Refining a nanobody against a Pseudomonas winged helix-turn-helix domain

A tryptophan, with its broad double ring, sits on a strand near the end of our target, a winged helix-turn-helix domain-containing protein from Pseudomonas. Around it lie aromatic and sulfur-bearing side chains, bordered by polar loops. The binder is a nanobody of 112 residues.

Target sequence: MFVESSFHNDFFEETDGEVESGFYYFDNFCFGAKRKMLFFNGETVELGSRASHLLLILLKGCGKVQLKKNLLKAVWGTVVVEECNLRAQIYQIRRALSKGKNQRDILTVPGYGYMFVGSVWVCDCFS

Starting nanobody: EVQLVESGGGLVQAGGSLRLSCVASGIGAHLNNMAWYRQPPGNERDWVATIAGGQTRYADSVKGRFTVSRDNAKNTLYLQMNSLEPEDTATYYCWDPERIIWGQGTLVTVSS

Predicted structure:
């Protein structure tokens, strides 16, 4: 039923060596893709580098389930880690987003992965 | 270095209107994705409006009453505030997320 955020999603493909830029707005948050920085009401919200990278992937794929194996590969690359490391990063993101007024924006899809389900407005930056 | 300066605040009666301005100055000053925030006395800063990618978004509390706009020739962001209520009393700030800079703020006081 719900898909508004994905209409303006620039199907930004991450290619080797290419980093897309843009700003993702949801609730009172702003996430800058270039720097992987999260702001709440314009103030920086601390996230580690892996949590920030994971959040970017979830925002880019808003409304779509991101499979655990794909998230593990995207964030940890050649480093072999257990799924508990992914769960720990999801927890850190959820803690950071708890500053907002809403319920959970990240849904666990049991047996499959995670999905960002909130409304997201995306704007590219060309500078 | 780019600086943001807000102006246009003041004292106004409930039901009145004000237009705030945020001027970007300095080398390379240009407006792109910009937002307005406000900080009511004794409270945390809160989001008001964003203008980005040719679109605008508003907090529910100001929809229909406030309009954000931009004049690129003047490097100026505006916030037109109509039907003001005492709860709109706050210091209003403009914010540039790309440069991660704030203006100094302009105080709006709405009396009943």
């Amino acid at each position: 039923m719900f898909v508004e955020s994905s209409f303006h999603n620039d199907f930004f493909e991450e290619t080797d060596g290419e980093v897309e830029s843009g700003f993702y707005y949801f609730d009172n948050f702003c996430f800058g893709a270039k720097r992987k920085m999260l702001f709440f009401n314009g103030e920086t919200v601390e996230l580690g580098s892996r949590a920030s990278h994971l959040l970017l992937i979830l925002l880019k794929g808003c409304g779509k389930v991101q499979l655990k194996k794909n998230l593990l590969k995207a964030v940890w690359g050649t480093v072999v880690v257990e799924e508990c490391n992914l769960r720990a990063q999801i927890y850190q993101i959820r803690r950071a987003l708890s500053k907002g007024k809403n319920q959970r924006d990240i849904l666990t899809v049991p047996g499959y992965g995670y999905m960002f389900v909130g409304s997201v407005w995306v704007c590219d930056c060309f500078s | 270095e780019v600086q943001l300066v807000e102006s246009g605040g003041g004292l106004v009666q409930a039901g009145g209107s004000l237009r705030l301005s945020c001027v970007a100055s300095g080398i390379g000053a240009h407006l792109n994705n910009m937002a307005w925030y406000r900080q009511p006395p004794g409270n945390e800063r809160d989001w008001v409006a964003t203008i980005a990618g040719g679109q605008t978004r508003y907090a529910d509390s100001v929809k229909g009453r406030f309009t954000v706009s931009r004049d690129n020739a003047k490097n100026t962001l505006y916030l037109q505030m109509n039907s003001l209520e005492p709860e709109d009393t706050a210091t209003y700030y403009c914010w540039d997320p790309e440069r991660i800079i704030w203006g100094q703020g302009t105080l709006v006081t709405v009396s009943s």

Every structure and effect below comes from computation, so treat each as plausible but untested. Residues are numbered sequentially along each chain, without an antibody numbering scheme.

The nanobody begins with its CDR2 loop against the target's Trp121 and its CDR3 loop across the target's Phe23, Cys30, Met37 and Phe39, while its framework meets the target's Asn28 and Asn41. In each round a script makes a few swaps in the running best. Swapped residues always belong to the nanobody.

Round 1 tries Ala52 to Val and Glu98 to Lys. Ala52 rests on the target's Trp121 and Cys123, while Glu98 lies against its Phe23 and makes a backbone hydrogen bond to its Arg35. What do a branch and a reversed charge do?

Prediction: Computed binding goes down, and the starting design stays. The model finds no reliable placement for the variant. Valine may crowd the tryptophan, but either swap could be responsible.

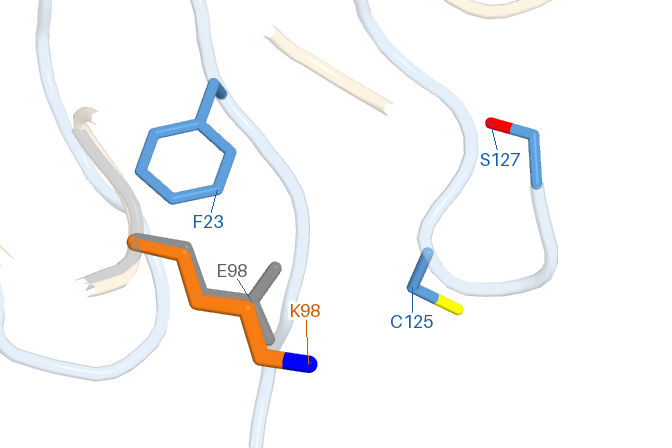
Glu98 to Lys near the target's Phe23, Cys125 and Ser127, with the old side chain gray, the new one orange and target residues blue. These views use one predicted model apiece and draw its polar contacts as dashes; the description keeps to bonds found in a majority of the models.

Round 2 brings Arg57 to Lys, Pro97 to Glu and Ile100 to Val. On the target, Arg57 touches Trp121, Pro97 touches Phe23, and Ile100 covers Arg35, Met37 and Phe39. How does the trio fare?

Prediction: Predicted binding is sharply reduced, with no dependable pose. Glutamate would put a charge beside an aromatic ring, and valine probably covers less of the greasy surface.

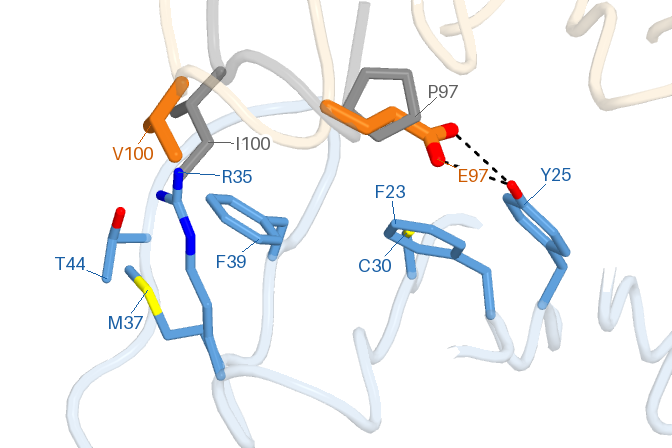
Pro97 to Glu and Ile100 to Val near the target's Phe23, Met37 and Phe39.

Round 3 pairs Gln55 to Ile with Trp95 to Thr. Gln55 touches and hydrogen bonds to the target's Trp121, and Trp95 spans its Cys30, Phe39 and Gly42. What happens with branched side chains here?

Prediction: The pair is predicted to impair binding severely, and the docking becomes uncertain. Isoleucine's side chain cannot hydrogen bond, and threonine is probably too small to replace the ring.

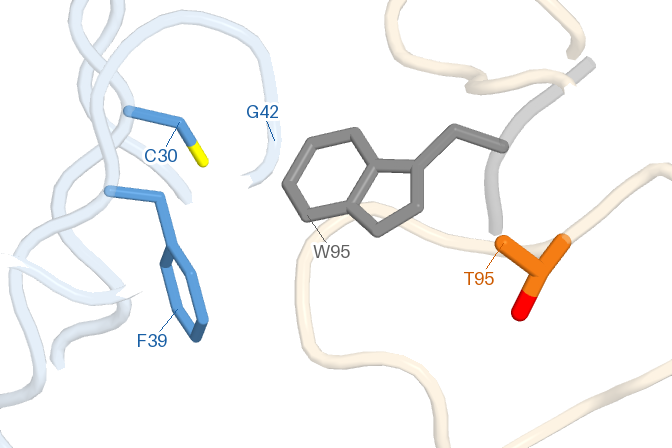
Trp95 to Thr near the target's Cys30, Phe39 and Gly42.

Round 4 tests Gly53 to Met and Ile100 to Tyr. Gly53 grazes the target's Cys123, and Ile100 sits on its Arg35, Met37 and Phe39. What does extra bulk do?

Prediction: Computed binding drops steeply, leaving no trustworthy arrangement to inspect. One or both sites may lack the room.

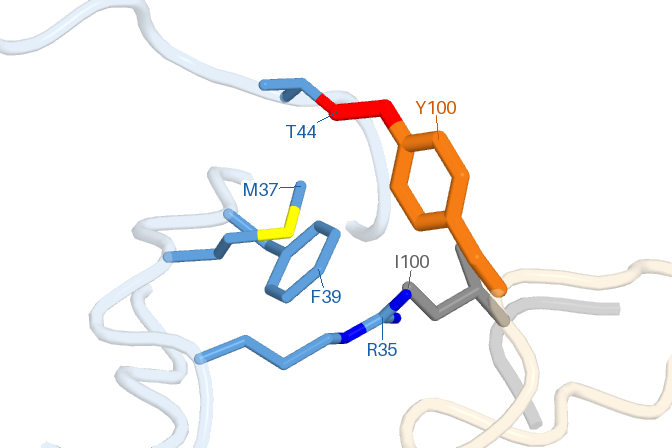
Ile100 to Tyr near the target's Arg35, Met37 and Phe39.

Round 5 makes His30 to Asn and Glu98 to Arg. His30, in CDR1, has no lasting hold on the target, while Glu98 meets the target's Phe23 and Arg35. Which way does binding move?

Prediction: Predicted binding is improved, and both swaps enter the running best. Arg98 keeps the same contacts, Asn30 brushes the target's Ser127, and the nanobody's Asn33 gains a hydrogen bond to the target's Tyr25. CDR1 may be settling more closely, though neither swap can claim the credit alone.

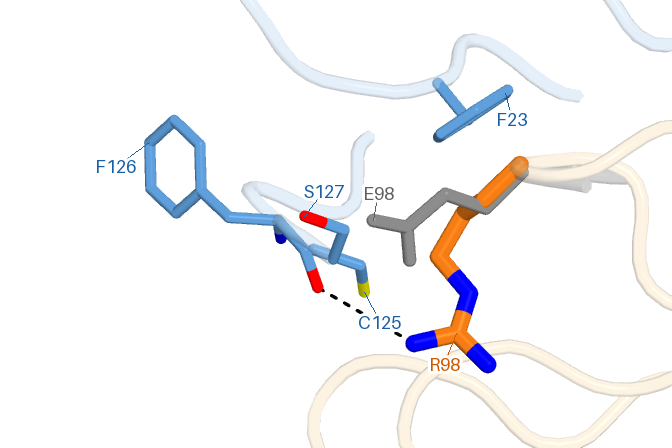
Glu98 to Arg near the target's Phe23, Cys125, Phe126 and Ser127.

Round 6 combines Pro97 to Ala with Arg98 to Glu. Both old residues lean on the target's Phe23, and the backbone of Arg98 bonds to its Arg35. What follows from trimming one and reverting the other?

Prediction: Computed binding goes up, making this the running best. Both positions hold their contacts, and Glu98 also reaches the target's Ser127. The nanobody's Asn33 trades the target's Cys125 for Phe23, its Ala52 gains the target's Tyr25, and its Trp102 gains the target's Asn41. Removing proline's ring may let the loop relax. Only Asn30 and Ala97 now differ from the start, so the progress does not require arginine.

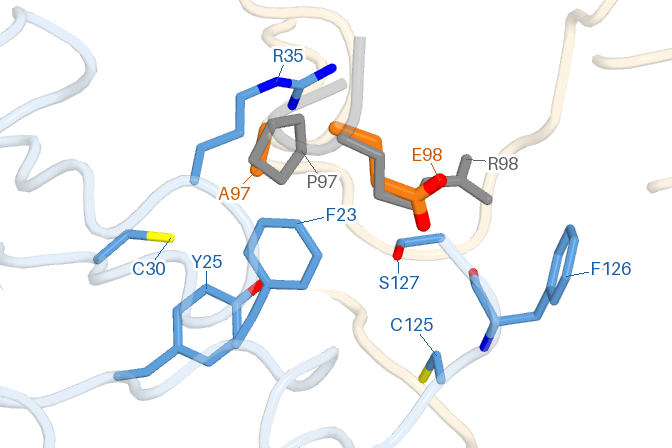
Pro97 to Ala and Arg98 to Glu near the target's Phe23, Tyr25 and Arg35.

Round 7 tries Asn32 to Arg, Trp95 to Phe and Glu98 to Tyr. On the target, Asn32 touches Cys125 and bonds to the Phe126 backbone, Trp95 covers Cys30, Phe39 and Gly42 and bonds to the Gly42 backbone, and Glu98 meets Phe23, Arg35 and Ser127. How does the interface respond?

Prediction: Predicted binding is greatly reduced, and no convincing pose emerges. Phenylalanine lacks tryptophan's breadth and its hydrogen-bonding nitrogen, which may be part of the cost.

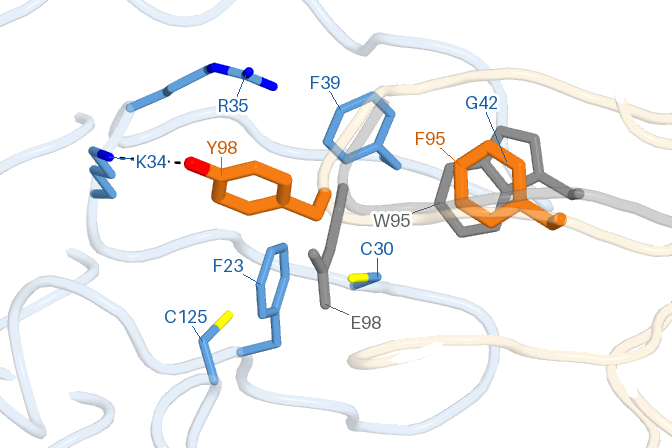
Trp95 to Phe and Glu98 to Tyr near the target's Phe23, Cys30, Phe39 and Gly42.

Round 8 takes Gly53 to Ile and Glu98 to Leu. Gly53 skims the target's Cys123 and Cys125, while Glu98 contacts its Phe23, Arg35 and Ser127. What do two greasy side chains bring?

Prediction: They are predicted to impair binding heavily. Ile53 only brushes the target's Asp124, and Leu98 keeps Phe23 and Arg35 but loses Ser127. The nanobody's Gln55 gains a bond to the target's Val122 backbone, yet its Asn33 and Ala52 both lose the target's Tyr25. Bulk at position 53 may nudge these loops out of place.

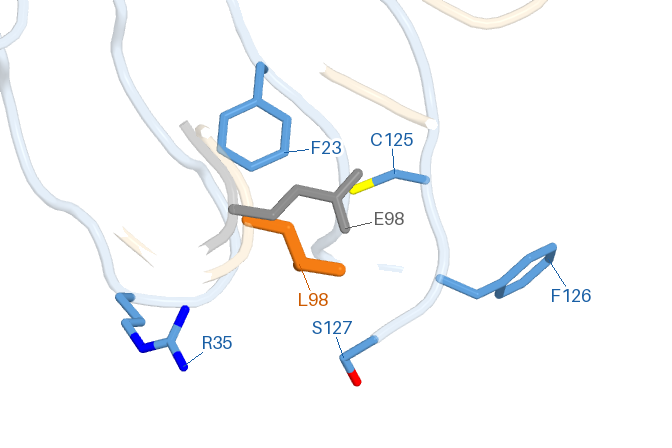
Glu98 to Leu near the target's Phe23, Arg35 and Ser127.

Round 9 tests Asn33 to Phe and Gly53 to Phe. Asn33 touches the target's Phe23 and hydrogen bonds to its Tyr25, and Gly53 lightly meets its Cys123 and Cys125. How do rings fare on this aromatic surface?

Prediction: Computed binding falls a long way, and the model cannot place the nanobody with confidence. Phe33 cannot make the bond to Tyr25, and both rings may crowd the site.

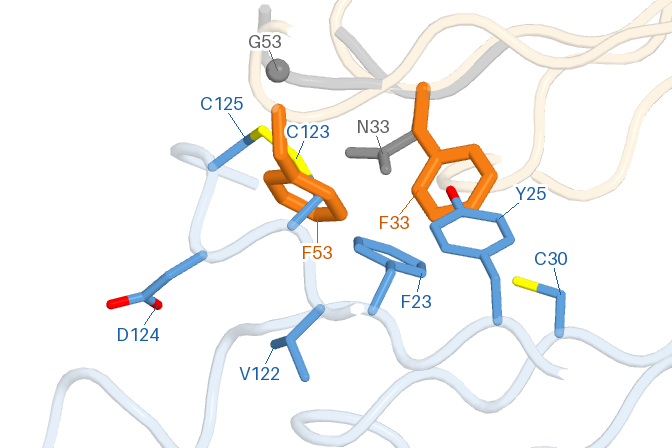
Asn33 to Phe and Gly53 to Phe, overlaid on the earlier design's pose near the target's Phe23, Tyr25 and Cys123.

Round 10 groups Asn32 to Arg, Arg57 to Gln and Glu98 to Tyr. On the target, Asn32 holds Cys125 and Phe126, Arg57 lies on Trp121, and Glu98 meets Phe23, Arg35 and Ser127. What comes of this mix?

Prediction: Predicted binding is much reduced, with the pose unresolved. Arginine's flat, charged tip suits a tryptophan face, so losing it at position 57 may contribute.

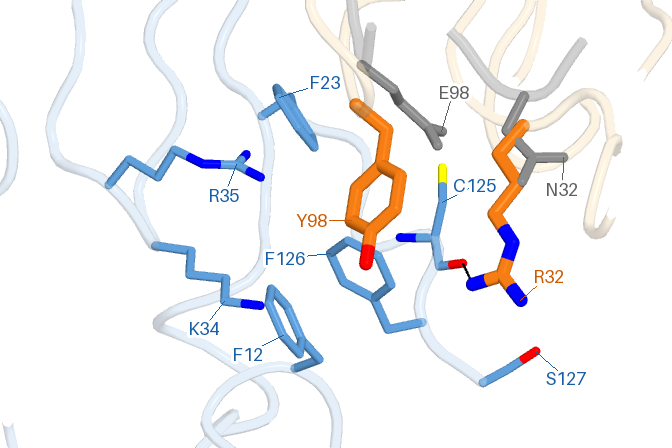
Asn32 to Arg and Glu98 to Tyr near the target's Phe23, Cys125 and Phe126.

Round 11 applies Asn32 to Arg and Glu98 to Phe. Asn32 touches the target's Cys125 and bonds to its Phe126 backbone, while Glu98 contacts its Phe23, Arg35 and Ser127. Where does this pair land?

Prediction: Computed binding goes down. Arg32 merely grazes Cys125 and Phe126, and Phe98 keeps Phe23 and Arg35 but loses Ser127. A looser hold on the target's tail is a likely reason.

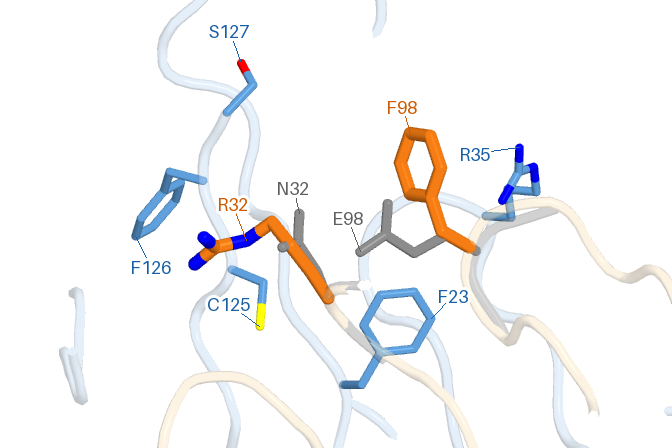
Asn32 to Arg and Glu98 to Phe near the target's Phe23, Cys125, Phe126 and Ser127.

Round 12 joins Asn33 to Phe with Ile100 to Met. Asn33 contacts the target's Phe23 and Tyr25, and Ile100 rests on its Met37 and Phe39. What is the effect?

Prediction: The swaps are predicted to impair binding badly, and no firm pose appears. Position 33 again gives up its hydrogen-bonding group, and flexible methionine may fit less snugly than isoleucine.

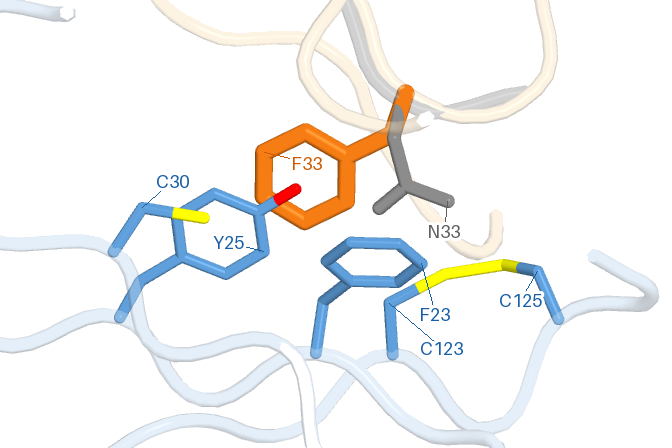
Asn33 to Phe, overlaid on the earlier design's pose near the target's Phe23, Tyr25 and Cys123.

Round 13 tries Asn32 to Tyr, Met34 to Val and Gly54 to Phe. Asn32 touches the target's Cys125 and bonds to its Phe126 backbone, while the other two have no regular target contact. How does this set do?

Prediction: Computed binding goes up, and all three swaps join the running best. Tyr32 gives up the bond but lies across the target's Cys123, Cys125 and Phe126, nonpolar partners that suit a ring. The nanobody's Asn30 now reaches Phe126, and its Asn33 touches Cys123 and bonds to the target's Asp124 backbone. Val34 and Phe54 make no steady contact, though they could help by shaping the loops.

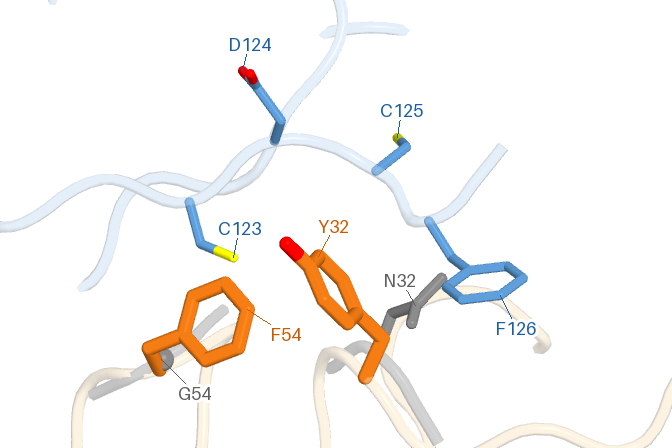
Asn32 to Tyr and Gly54 to Phe near the target's Cys123, Asp124, Cys125 and Phe126.

Round 14 brings Asn33 to Thr, Gln55 to Arg and Ala97 to Glu. On the target, Asn33 touches Phe23 and Cys123 and bonds to Tyr25 and Asp124, Gln55 touches Trp121 and bonds to the Val122 backbone, and Ala97 meets Phe23. What do different polar groups do?

Prediction: Predicted binding is severely reduced, and the placement is unreliable. Threonine probably cannot reproduce asparagine's bonds, and glutamate again brings charge toward Phe23.

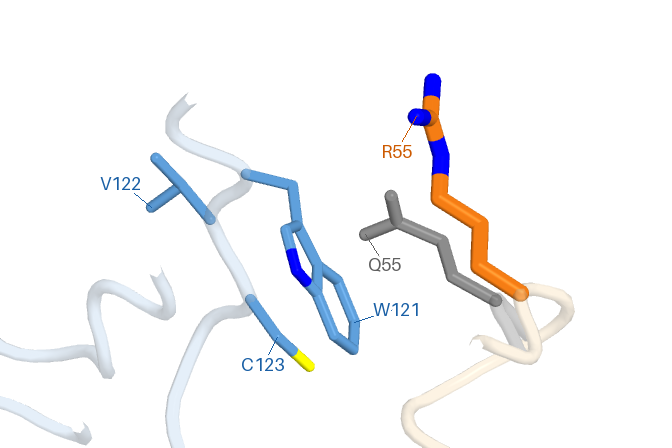
Gln55 to Arg, overlaid on the earlier design's pose near the target's Trp121, Val122 and Cys123.

Round 15 pairs Asn30 to Gly with Trp95 to Tyr. Asn30 rests on the target's Phe126, and Trp95 on its Cys30, Phe39 and Gly42. How do the smaller replacements fare?

Prediction: Computed binding plunges, with no credible pose. Tyrosine may not fill tryptophan's footprint, and glycine may loosen CDR1.

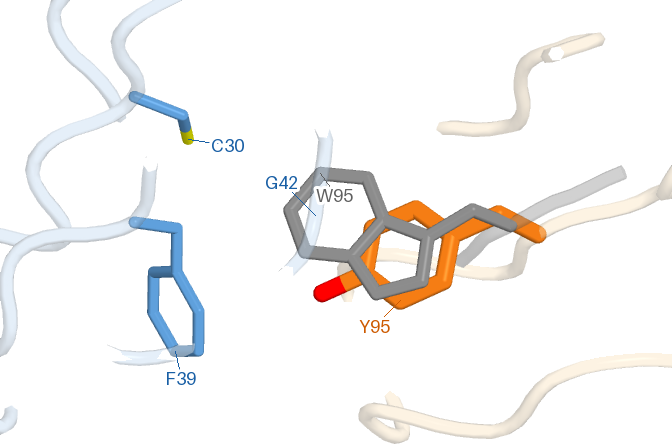
Trp95 to Tyr near the target's Cys30, Phe39 and Gly42.

Round 16 tests Asn33 to Tyr and Thr50 to Trp. On the target, Asn33 touches Phe23 and Cys123 and bonds to Tyr25 and Asp124, while Thr50 meets Tyr25 and Trp121. What do larger rings do here?

Prediction: They are predicted to impair binding greatly. Both keep the old packing partners, but Tyr33 makes neither hydrogen bond. The nanobody's Asn30 loses the target's Phe126, and its Tyr32 loses the target's Cys123 and Cys125, suggesting that the bulk pries CDR1 away.

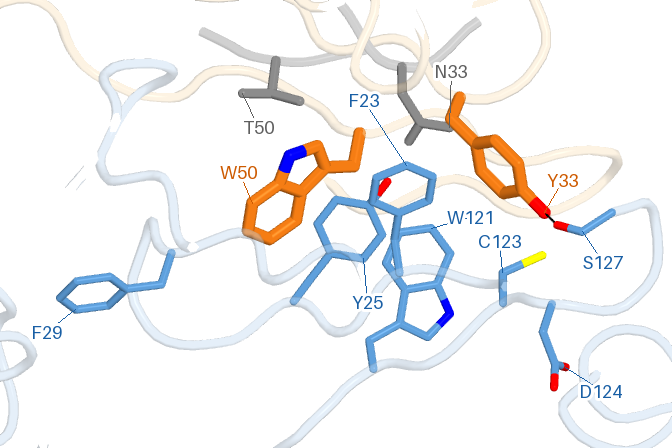
Asn33 to Tyr and Thr50 to Trp near the target's Phe23, Tyr25, Trp121 and Cys123.

Round 17 makes Asn30 to Trp, Trp95 to Val and Ala97 to Trp. On the target, Asn30 touches Phe126, Trp95 covers Cys30, Phe39 and Gly42, and Ala97 touches Phe23. What happens when the CDR3 tryptophan moves along the loop?

Prediction: Predicted binding is far weaker. Trp30 still meets Phe126, and Val95 loses touch with the target. Trp97 spreads over the target's Phe23, Tyr25, Cys30, Phe39 and Gly42, while the nanobody's Gln55 loses its bond to the target's Val122. Covering the same patch from another angle may fit less well, but the contacts do not fully explain so large a drop.

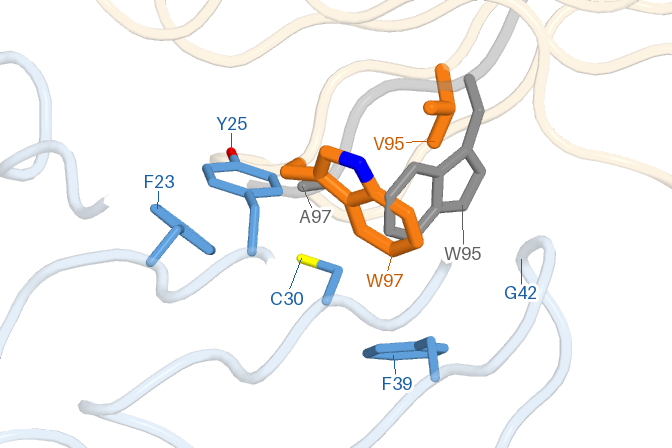
Trp95 to Val and Ala97 to Trp near the target's Phe23, Tyr25, Cys30, Phe39 and Gly42.

Round 18 tries Tyr32 to Val and Gln55 to Met. Tyr32 covers the target's Cys123, Cys125 and Phe126, while Gln55 touches its Trp121 and bonds to its Val122 backbone. How do nonpolar substitutes compare?

Prediction: Computed binding goes down. Val32 trades Cys123 for the target's Ser127, and Met55 keeps Trp121 without the bond. The nanobody's Asn33 shifts its bond from the target's Asp124 to Cys125, and its Glu98 gains bonds to Ser127, but its Asn30 and Thr50 lose Phe126 and Trp121 respectively. The new bonds apparently fail to repay the losses.

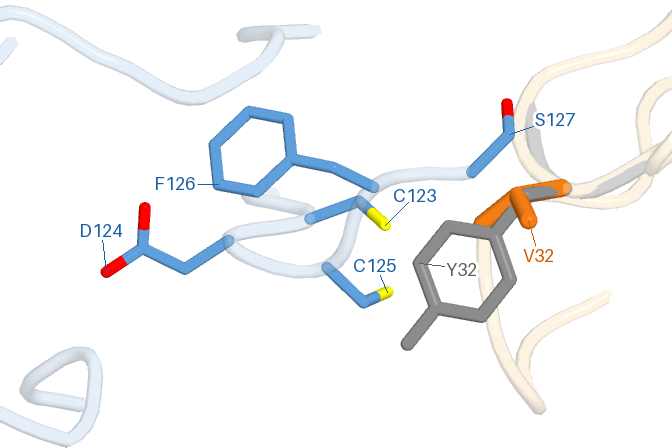
Tyr32 to Val near the target's Cys123, Cys125, Phe126 and Ser127.

Round 19 combines Tyr32 to Lys, Thr50 to Tyr and Arg57 to Gly. On the target, Tyr32 covers Cys123, Cys125 and Phe126, Thr50 meets Tyr25 and Trp121, and Arg57 lies on Trp121. What does this reshuffle yield?

Prediction: Predicted binding is drastically reduced, and the model settles on no clear pose. Lysine brings charge to a nonpolar patch, tyrosine may crowd Trp121, and glycine has no side chain to cover it.

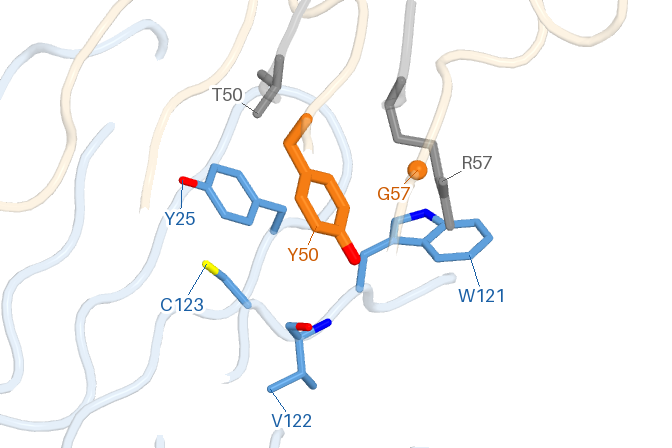
Thr50 to Tyr and Arg57 to Gly near the target's Tyr25, Trp121 and Cys123.

The overall best is the design from round 13, which carries His30 to Asn, Asn32 to Tyr, Met34 to Val, Gly54 to Phe and Pro97 to Ala. Its predicted binding is far better than the starting nanobody's, and its interface is modelled with confidence.

Final nanobody: EVQLVESGGGLVQAGGSLRLSCVASGIGANLYNVAWYRQPPGNERDWVATIAGFQTRYADSVKGRFTVSRDNAKNTLYLQMNSLEPEDTATYYCWDAERIIWGQGTLVTVSS

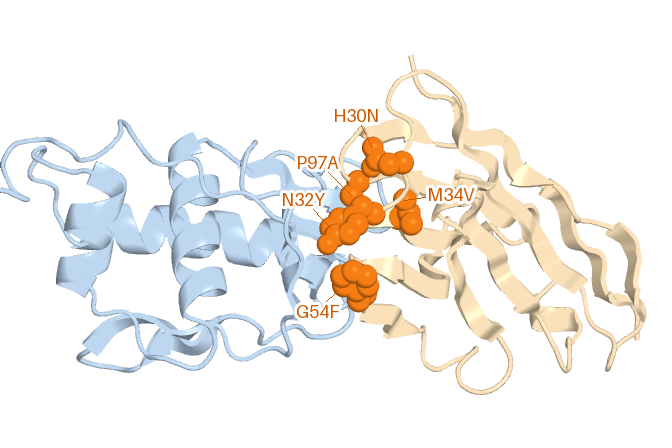
The final complex, with the target pale blue, the nanobody pale orange and side chains that differ from the start as orange spheres.

So what does this target want? Because the swaps come in groups, preferences at single positions remain inferences. In CDR3, the predictions favor Trp95 over the target's Cys30, Phe39 and Gly42, Ile100 over its Met37 and Phe39, and a small, uncharged residue at 97 against its Phe23. Position 98 bonds to the target's Arg35 through its backbone, and glutamate and arginine both appear there in improved designs.

In CDR1, they favor Asn30 and an aromatic Tyr32 along the target's tail, with Asn33 bonding to the target's Tyr25 and Asp124 backbone. Around the target's Trp121, they favor compact Thr50 and Ala52, hydrogen-bonding Gln55 and the flat tip of Arg57. The framework's Arg45, Asp46 and Trp47, never varied, supply polar contacts to the target's Asn28, Asn41 and Glu43.

The predictions argue against shrinking Trp95, adding bulk at nanobody positions 33, 50 or 53, and placing a positive charge at 32, glutamate at 97 or a greasy side chain at 98. Even on this aromatic surface, they favor rings only where there seems to be room, with small and polar residues kept in between.